# Nanobody design against a Bacteroidota DUF433 domain-containing protein

Target, a DUF433 domain-containing protein from Bacteroidota (possibly one domain of it): MNMLERITIIPDLCNGEPTIRGMRVTVKAIVEYIAAGETKESLLKAYPHLSDNDINAAVEYASGHLL

Starting nanobody, numbered sequentially along the chain: QVQLVESGGSLVQPGGSLRLSCAASGRTSSIYAIGWFRQAPGKEREFVAAIIWSDGSTNYADSAKGRFTLSRDNTKNTVYLQMNSLKPDDTAVYYCAALVLKLSSGRGEFYYYWGQGTQVTVSS

Here is the predicted structure of the unmutated complex.
């Protein structure tokens, strides 16, 4: 699964915000966690159903690289 | 690179108020978020508050909610932390930090630029 495929925009999920692989985890939530000083490692420990590539996708989407 | 300068740290009495400023310079167009962190003697640095640059949304640590307000000057690269109802437990060096999301080929890299800190002391 490539980077772009990990980001989902589903109108009835999280009010249409970008989410990770159709889950109730938004890109904004991931980046807010990082903005609070968390590392990728601590994020993966807190959210064991996320992978390193899920976090990478959220960051890349937020940076605007995937537009 | 981004440079950050904090100011406004002071000695105040319990129940007092203080406003901290964080001025960003350099490659400020790359900033995704600016946050405030603090470190008390003998403790680990902890998150206080952050503002997302693109939409102005804010996030607060539980210890700051209801007492601290983070705001941004839309015409400057400056962020303010208004601290009210200060307690001795708020005594710390306060750091501002800029989160930059690095351009990468799917690596999702990010980096923080840190200021030098400003001392806040809440004591009778």
């Amino acid at each position: 699964m490539n980077m772009l495929e990990r980001i989902t925009i589903i109108p009835d999920l999280c009010n249409g915000e970008p989410t990770i692989r159709g889950m109730r985890v938004t890109v904004k939530a991931i980046v807010e966690y990082i903005a609070a000083g968390e590392t990728k490692e601590s994020l993966l420990k807190a959210y064991p159903h996320l992978s390193d590539n899920d976090i990478n996708a959220a960051v890349e989407y937020a940076s605007g690289h995937l537009l | 690179q981004v440079q950050l300068v904090e100011s406004g740290g002071s000695l105040v009495q319990p129940g007092g108020s203080l406003r901290l400023s964080c001025a960003a310079s350099g490659r400020t167009s790359s900033i995704y978020a600016i946050g405030w962190f603090r470190q008390a003697p003998g403790k680990e640095r902890e998150f206080v508050a952050a503002i997302i640059w693109s939409d102005g949304s804010t996030n607060y640590a539980d210890s700051a909610k209801g007492r601290f307000t983070l705001s941004r000057d839309n015409t400057k690269n400056t962020v303010y932390l208004q601290m009210n109802s200060l307690k001795p437990d708020d005594t710390a060096v306060y750091y501002c930090a800029a989160l930059v999301l690095k351009l990468s080929s799917g690596r999702g890299e990010f980096y923080y630029y840190w200021g030098q800190g400003t001392q806040v002391t809440v004591s009778s």

All structures here were generated by a model, and the effects on binding were predicted from them, not measured.

## W to L at position 53 and S to V at position 54

The first candidate swapped W to L at position 53 and S to V at position 54, both in CDR2, and it ranked higher than the starting design. Position 53 made no consistent contact with either residue. S54 had made none either, but V54 packed against the target's L66. That hydrophobic contact was a plausible source of the gain, although the swaps were not tested separately. Both were carried forward, making this candidate the parent.

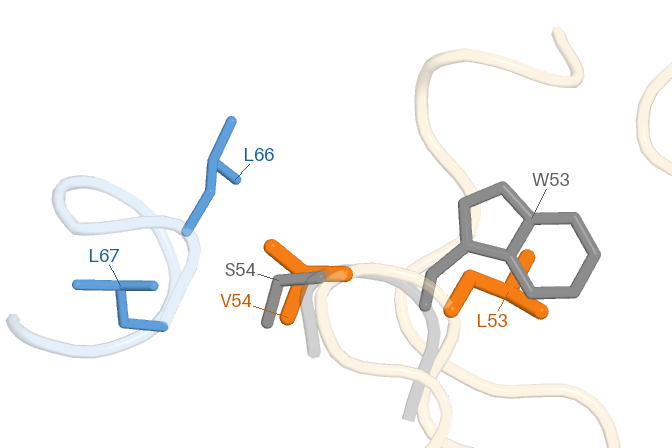
W to L at position 53 and S to V at position 54 near target L66 and L67, with old side chains gray, new ones orange and target residues blue. These views use one predicted model apiece and draw its polar contacts as dashes; a bond that most other predictions lack is treated as absent in the text.

## L to M at position 101 and F to I at position 110

With L to M at position 101 and F to I at position 110, both in CDR3, the modelled interface deteriorated sharply. In the parent, L101 lay against target V59, A62 and S63, and F110 against I34, K40 and V59. The candidate could not be placed with confidence. Reshaping both hydrophobic side chains may have spoiled their fit, but neither could be blamed individually. The parent stayed.

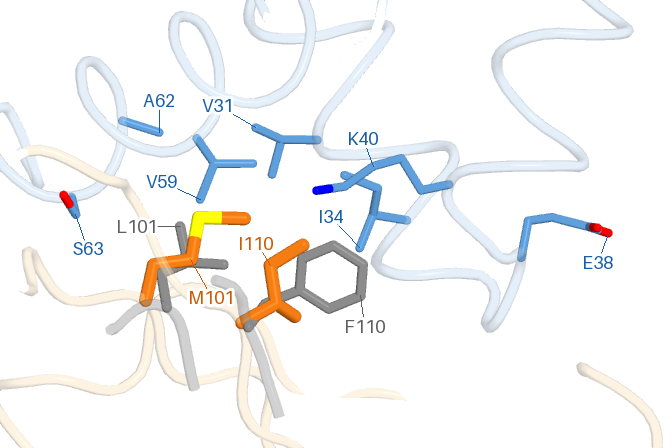
L to M at position 101 and F to I at position 110, with target I34, K40, V59, A62 and S63.

## N to G at position 59

Swapping N to G at position 59, in CDR2, was computed to be unfavorable. N59 had only grazed target A36, yet the glycine candidate had no reliable binding pose. So faint a contact hardly explained the loss; glycine may have loosened the local backbone. The swap was dropped.

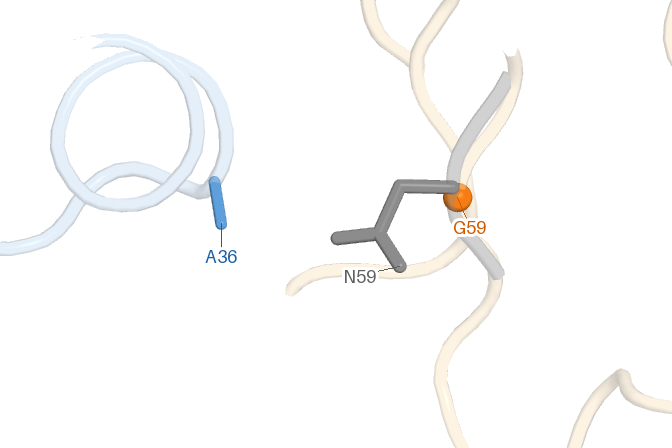
N to G at position 59, beside target A36.

## S to N at position 105 and F to D at position 110

The CDR3 swaps S to N at position 105 and F to D at position 110 were predicted to be severely damaging. S105 had hydrogen-bonded to target E60 through both backbone and side chain, while F110 covered I34, K40 and V59. No dependable pose emerged. Burying a carboxylate on a largely nonpolar surface would be costly, though disturbing the bonds to E60 could also have mattered. Neither swap was kept.

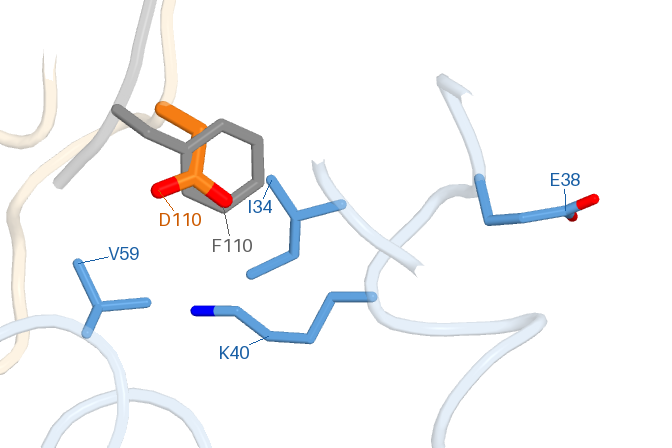
F to D at position 110, with target I34, E38, K40 and V59.

## S to Y at position 57 and F to N at position 110

A candidate combining S to Y at position 57, in CDR2, with F to N at position 110 ranked far lower. Its placement was uncertain. The swaps replaced a small hydrogen-bonding partner of target K28 with a bulky ring, and the ring covering target I34, K40 and V59 with a polar amide. Either could have hurt, and the parent was retained.

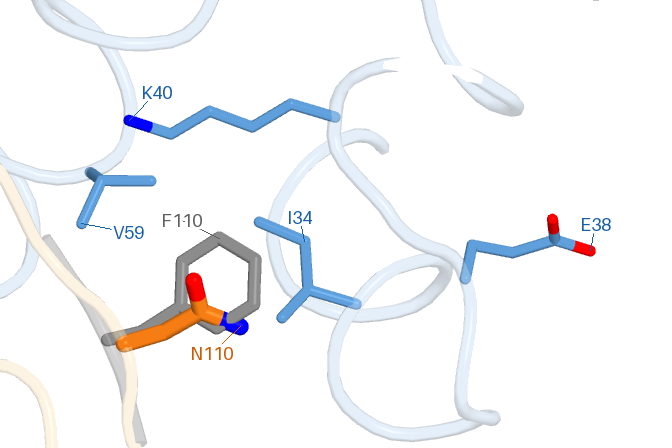
F to N at position 110, overlaid on the parent's pose, with target I34, K40 and V59.

## I to H at position 52

The modelled interaction got weaker with I to H at position 52, in CDR2. I52 had packed against target K28 and E32, whereas the histidine candidate gave no trustworthy pose. A rigid, polar ring may have fitted poorly against those long side chains. Isoleucine remained.

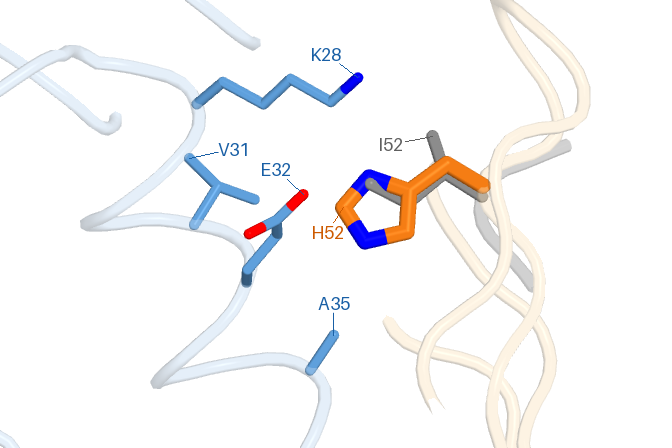
I to H at position 52, with target K28, V31, E32 and A35.

## S to T at position 57 and L to Q at position 99

Pairing S to T at position 57 with L to Q at position 99, in CDR3, was computed to be strongly unfavorable. The parent's S57 hydrogen-bonded to target K28, and L99 rested on I34 and A35. The candidate's binding mode was unresolved. Threonine preserved a hydroxyl, so the polar glutamine facing a hydrophobic helix surface was the likelier cause. Both swaps were discarded.

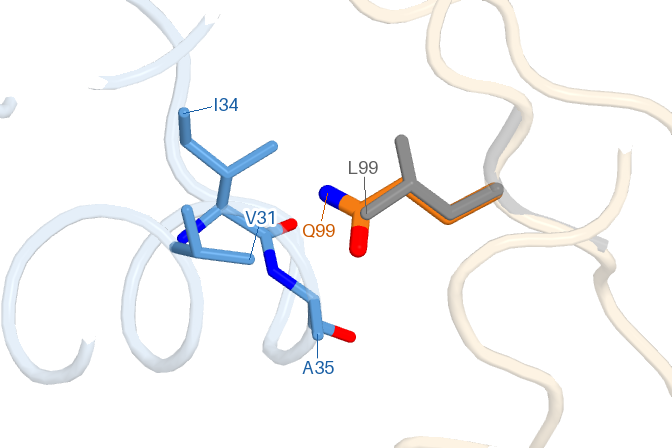
L to Q at position 99, overlaid on the parent's pose, with target V31, I34 and A35.

## N to I at position 59

N to I at position 59 improved the modelled interface. Where asparagine had brushed target A36, isoleucine packed against E32, on the same helix. Taken with the glycine result, this suggested that the position benefited from a substantial nonpolar side chain. This candidate became the parent.

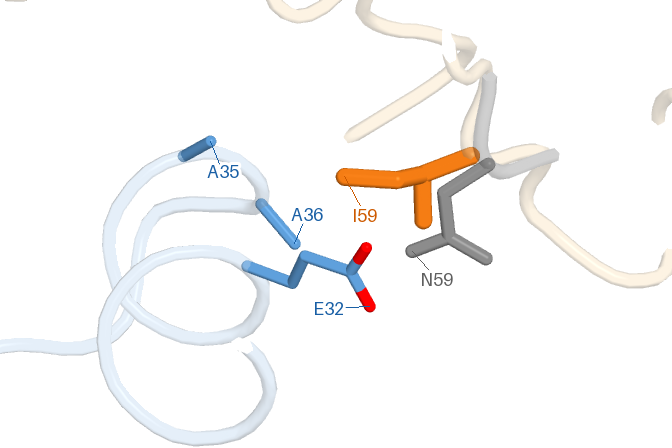
N to I at position 59, with target E32, A35 and A36.

## S to T at position 57

On its own, S to T at position 57 was predicted to be tolerated, with essentially no change in rank. In this parent S57 only skimmed target K28 and E32; T57 hydrogen-bonded to K28 without evident benefit. Although the parent had since changed, this pointed to Q99 as the source of the earlier paired loss. Serine stayed.

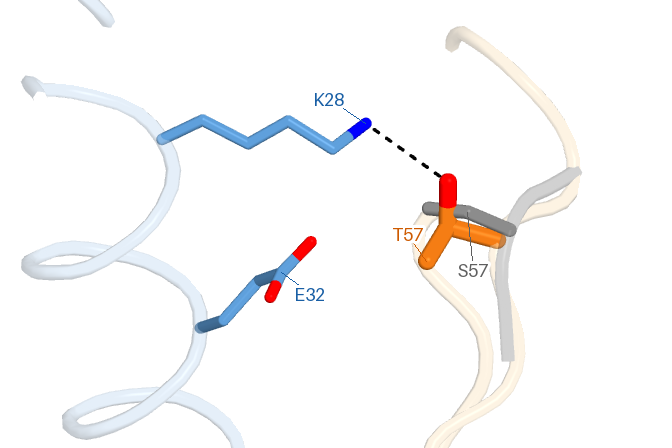
S to T at position 57, with target K28 and E32.

## I to V at position 52 and L to W at position 103

The candidate with I to V at position 52 and L to W at position 103, in CDR3, ranked lower. V52 lost isoleucine's marginal contact with target A35. W103 packed against and hydrogen-bonded to target E60, which leucine had scarcely reached, and binder Y112 gained packing on A35. However, binder G106 and R107 lost backbone hydrogen bonds to E60, and R107 also lost its bond to K40. The large ring may have displaced the loop, but its effect was not isolated. The parent stood.

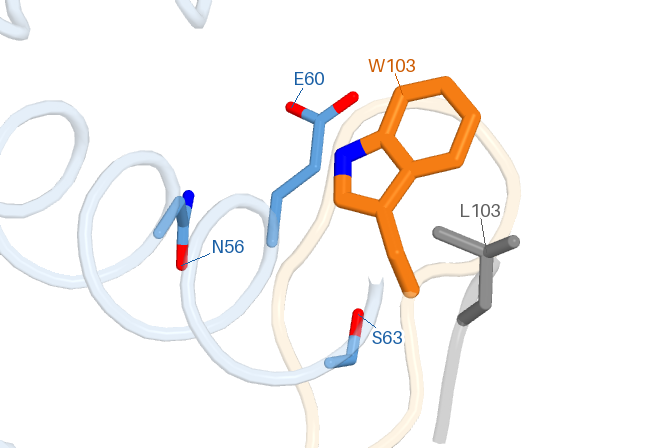
L to W at position 103, with target N56, E60 and S63.

## F to W at position 110

F to W at position 110 left the ranking about level. Tryptophan kept phenylalanine's contacts with target I34, K40 and V59 and extended to T39 and I55, while binder R107 lost its backbone hydrogen bond to K40. The site evidently had room for a larger aromatic, with gains and losses perhaps cancelling. F110 was retained.

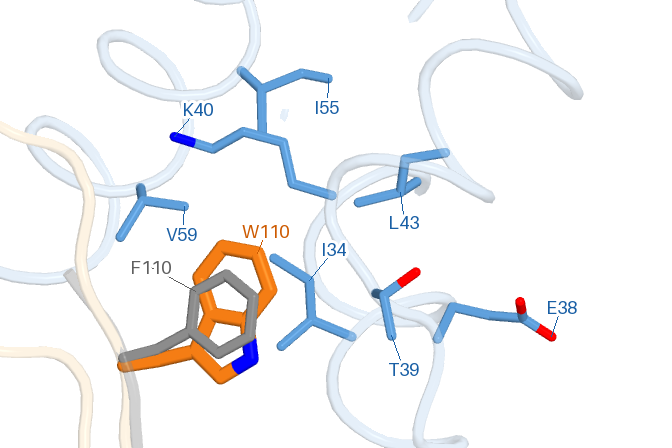
F to W at position 110, with target I34, T39, K40, I55 and V59.

## L to Y at position 103

L to Y at position 103 was computed to be roughly neutral. Leucine had lightly touched target E60 and S63; tyrosine packed on M3, N56 and E60 and hydrogen-bonded to E60. Binder G108 gained a backbone bond to target N56, and F110 reached T39. In exchange, binder L101 left target V59, and the backbone bonds from G106 to E60 and from R107 to K40 disappeared. The ring seemed to trade contacts without net gain, and it was not adopted.

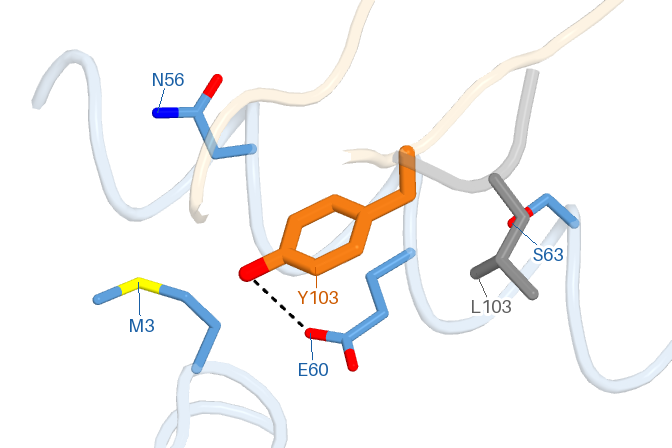
L to Y at position 103, with target M3, N56, E60 and S63.

## Y to S at position 112

Swapping Y to S at position 112, in CDR3, was predicted to be advantageous. Tyrosine had hydrogen-bonded to the target backbone at I34, A35 and G37, and serine made no lasting contact, so the local contacts did not explain the gain.

The pose shifted, however. Binder Y32, in CDR1, gained a hydrogen bond to the backbone of target L67, L103 packed on N56, and the S104 backbone bonded to K40. Binder F37 left target A36, and the backbone bonds from G106 to E60 and from R107 to K40 were lost. Removing the ring may have let the nanobody settle more favorably. This became the parent.

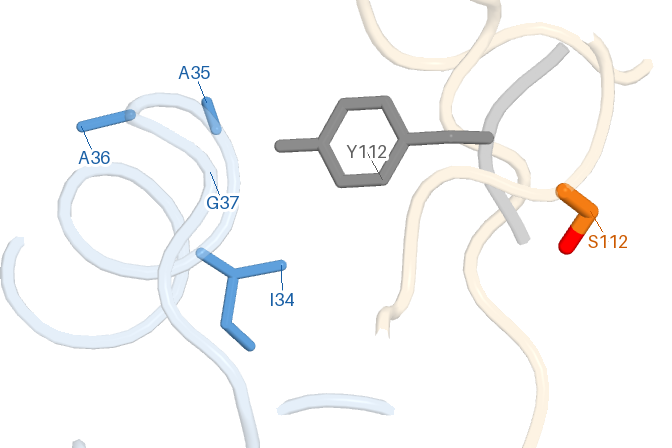
Y to S at position 112, with target I34, A35, A36 and G37.

## S to D at position 57 and L to G at position 101

The modelled interaction weakened with S to D at position 57 and L to G at position 101. Unlike the loosely touching serine, D57 formed a salt bridge with target K28, but it also sat near the like charge of E32. G101 gave up most of leucine's packing on target V59, A62 and S63. Binder Y32 came to pack on V59 and S63 while losing its bond to L67, and binder A50 met target A35. Lost packing and charge repulsion were both plausible causes, and neither swap was kept.

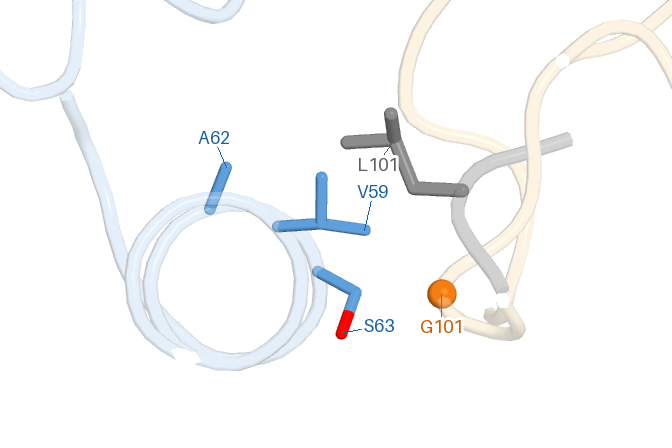
L to G at position 101, with target V59, A62 and S63.

## G to Y at position 108 and F to I at position 110

G to Y at position 108 and F to I at position 110, both in CDR3, together ranked lower. Glycine had hardly touched the target, whereas Y108 packed on I34, K40, I55 and V59 and hydrogen-bonded to the K40 backbone. I110 merely grazed I34, giving up phenylalanine's packing on I34, T39 and K40. Tyrosine appeared to take over much of the aromatic site, but the hydrogen bonds from binder Y32 to target L67 and from S104 to K40 were lost. The parent was unchanged.

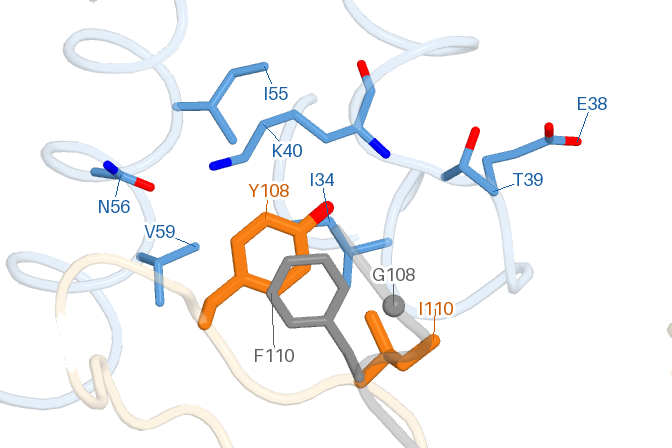
G to Y at position 108 and F to I at position 110, with the parent overlaid on the new pose, near target I34, K40, I55 and V59.

## G to K at position 106 and Y to F at position 111

The CDR3 pair G to K at position 106 and Y to F at position 111 was computed to be unfavorable. K106, like glycine, made only glancing contact with target K40. F111 still packed on target A35 and G37 but lacked tyrosine's hydrogen bond to the A35 backbone. New contacts, including a backbone bond between binder R107 and target E41, did not compensate. The missing hydroxyl or the loss of a flexible glycine could have been responsible. Both swaps were dropped.

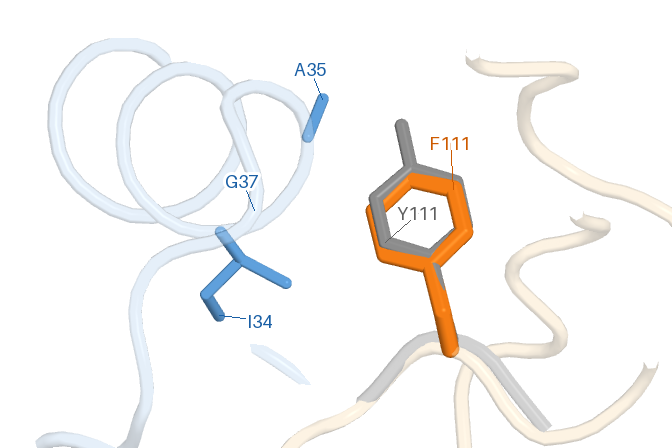
Y to F at position 111, with target I34, A35 and G37.

## I to K at position 52 and E to L at position 109

With I to K at position 52 and E to L at position 109, in CDR3, the modelled interaction got stronger. I52 had been only loosely in contact, whereas K52 formed a salt bridge with target E32. E109 had skimmed target T39, whereas L109 packed on G37 and T39. Binder I59 moved from target E32 to A35 and A36, and R107 gained a backbone bond with K40. The salt bridge between binder D55 and target K28 was lost, as was F110's packing on T39. Charge pairing and nonpolar packing could each have helped, and both swaps entered the parent.

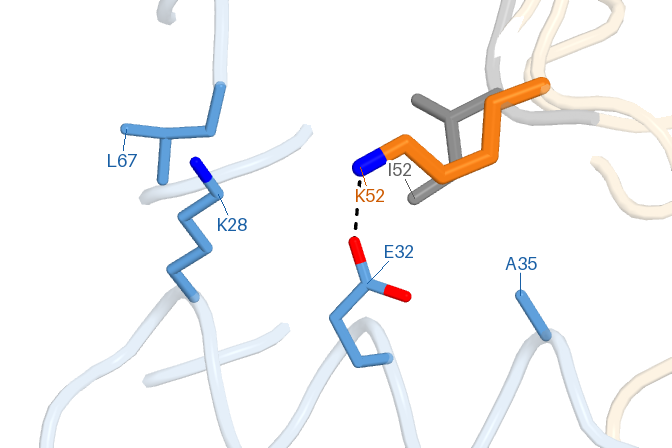
I to K at position 52, with target K28, E32, A35 and L67.

## L to F at position 103 and G to S at position 108

Swapping L to F at position 103 and G to S at position 108 made the modelled interface deteriorate. F103 added target E60 to leucine's contact with N56, and S108 kept glycine's backbone bond with K40. Binder Y111 gained packing on target G37, but R107 lost its packing on K40, its backbone bond with E41 and its salt bridge with D52. Either swap might have pulled that arginine away. The parent stayed.

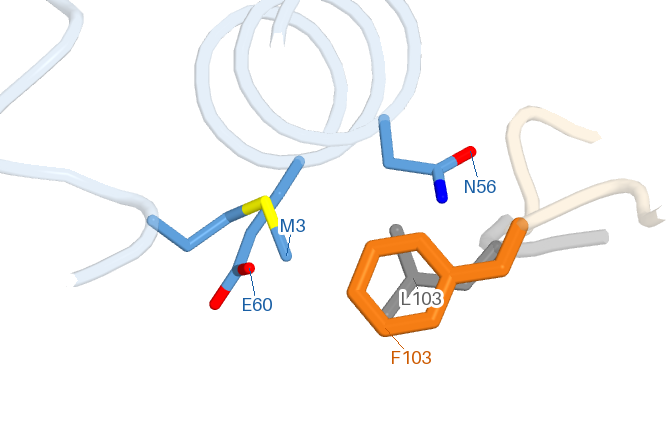
L to F at position 103, with target M3, N56 and E60.

## The resulting design and what the target wants

The best design carried L53, V54, I59, S112, K52 and L109. It ranked far higher than the start, and its interface was modelled with confidence.

Final nanobody: QVQLVESGGSLVQPGGSLRLSCAASGRTSSIYAIGWFRQAPGKEREFVAAIKLVDGSTIYADSAKGRFTLSRDNTKNTVYLQMNSLKPDDTAVYYCAALVLKLSSGRGLFYSYWGQGTQVTVSS

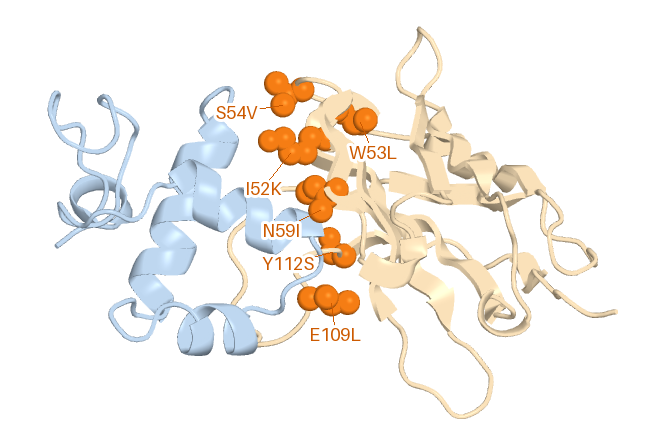
The final complex, with the target pale blue, the nanobody pale orange and side chains that differ from the start as orange spheres.

The predictions favored a hydrophobic CDR3 core: leucine at binder position 99 against target I34 and A35, leucine at 101 against A62 and S63, and an aromatic at 110, where F contacted I34, K40, L43 and I55 and W had been tolerated. Every candidate with a smaller or polar residue in this core ranked lower, though always alongside another swap.

Around the core, they favored nonpolar I59 over target A35 and A36 and, as a pair, positive K52 facing E32 with nonpolar L109 over G37 and T39. Binder framework residues F37 and F47 also lay against target G37. The tyrosines at binder positions 32 and 111 supplied hydrogen bonds to the target backbone at L67 and A35. Binder S104, R107 and G108 held target K40 through backbone bonds, with R107 also pairing with D52. Position 112 did better with small serine than with tyrosine.

The predictions argued against glycine at binder position 59 and histidine at 52, and gave no support to aromatics at 103 or to replacing the glycines at 106 and 108. Extra contacts from a larger side chain repeatedly brought no net gain when the CDR3 loop lost its existing hydrogen bonds to the target.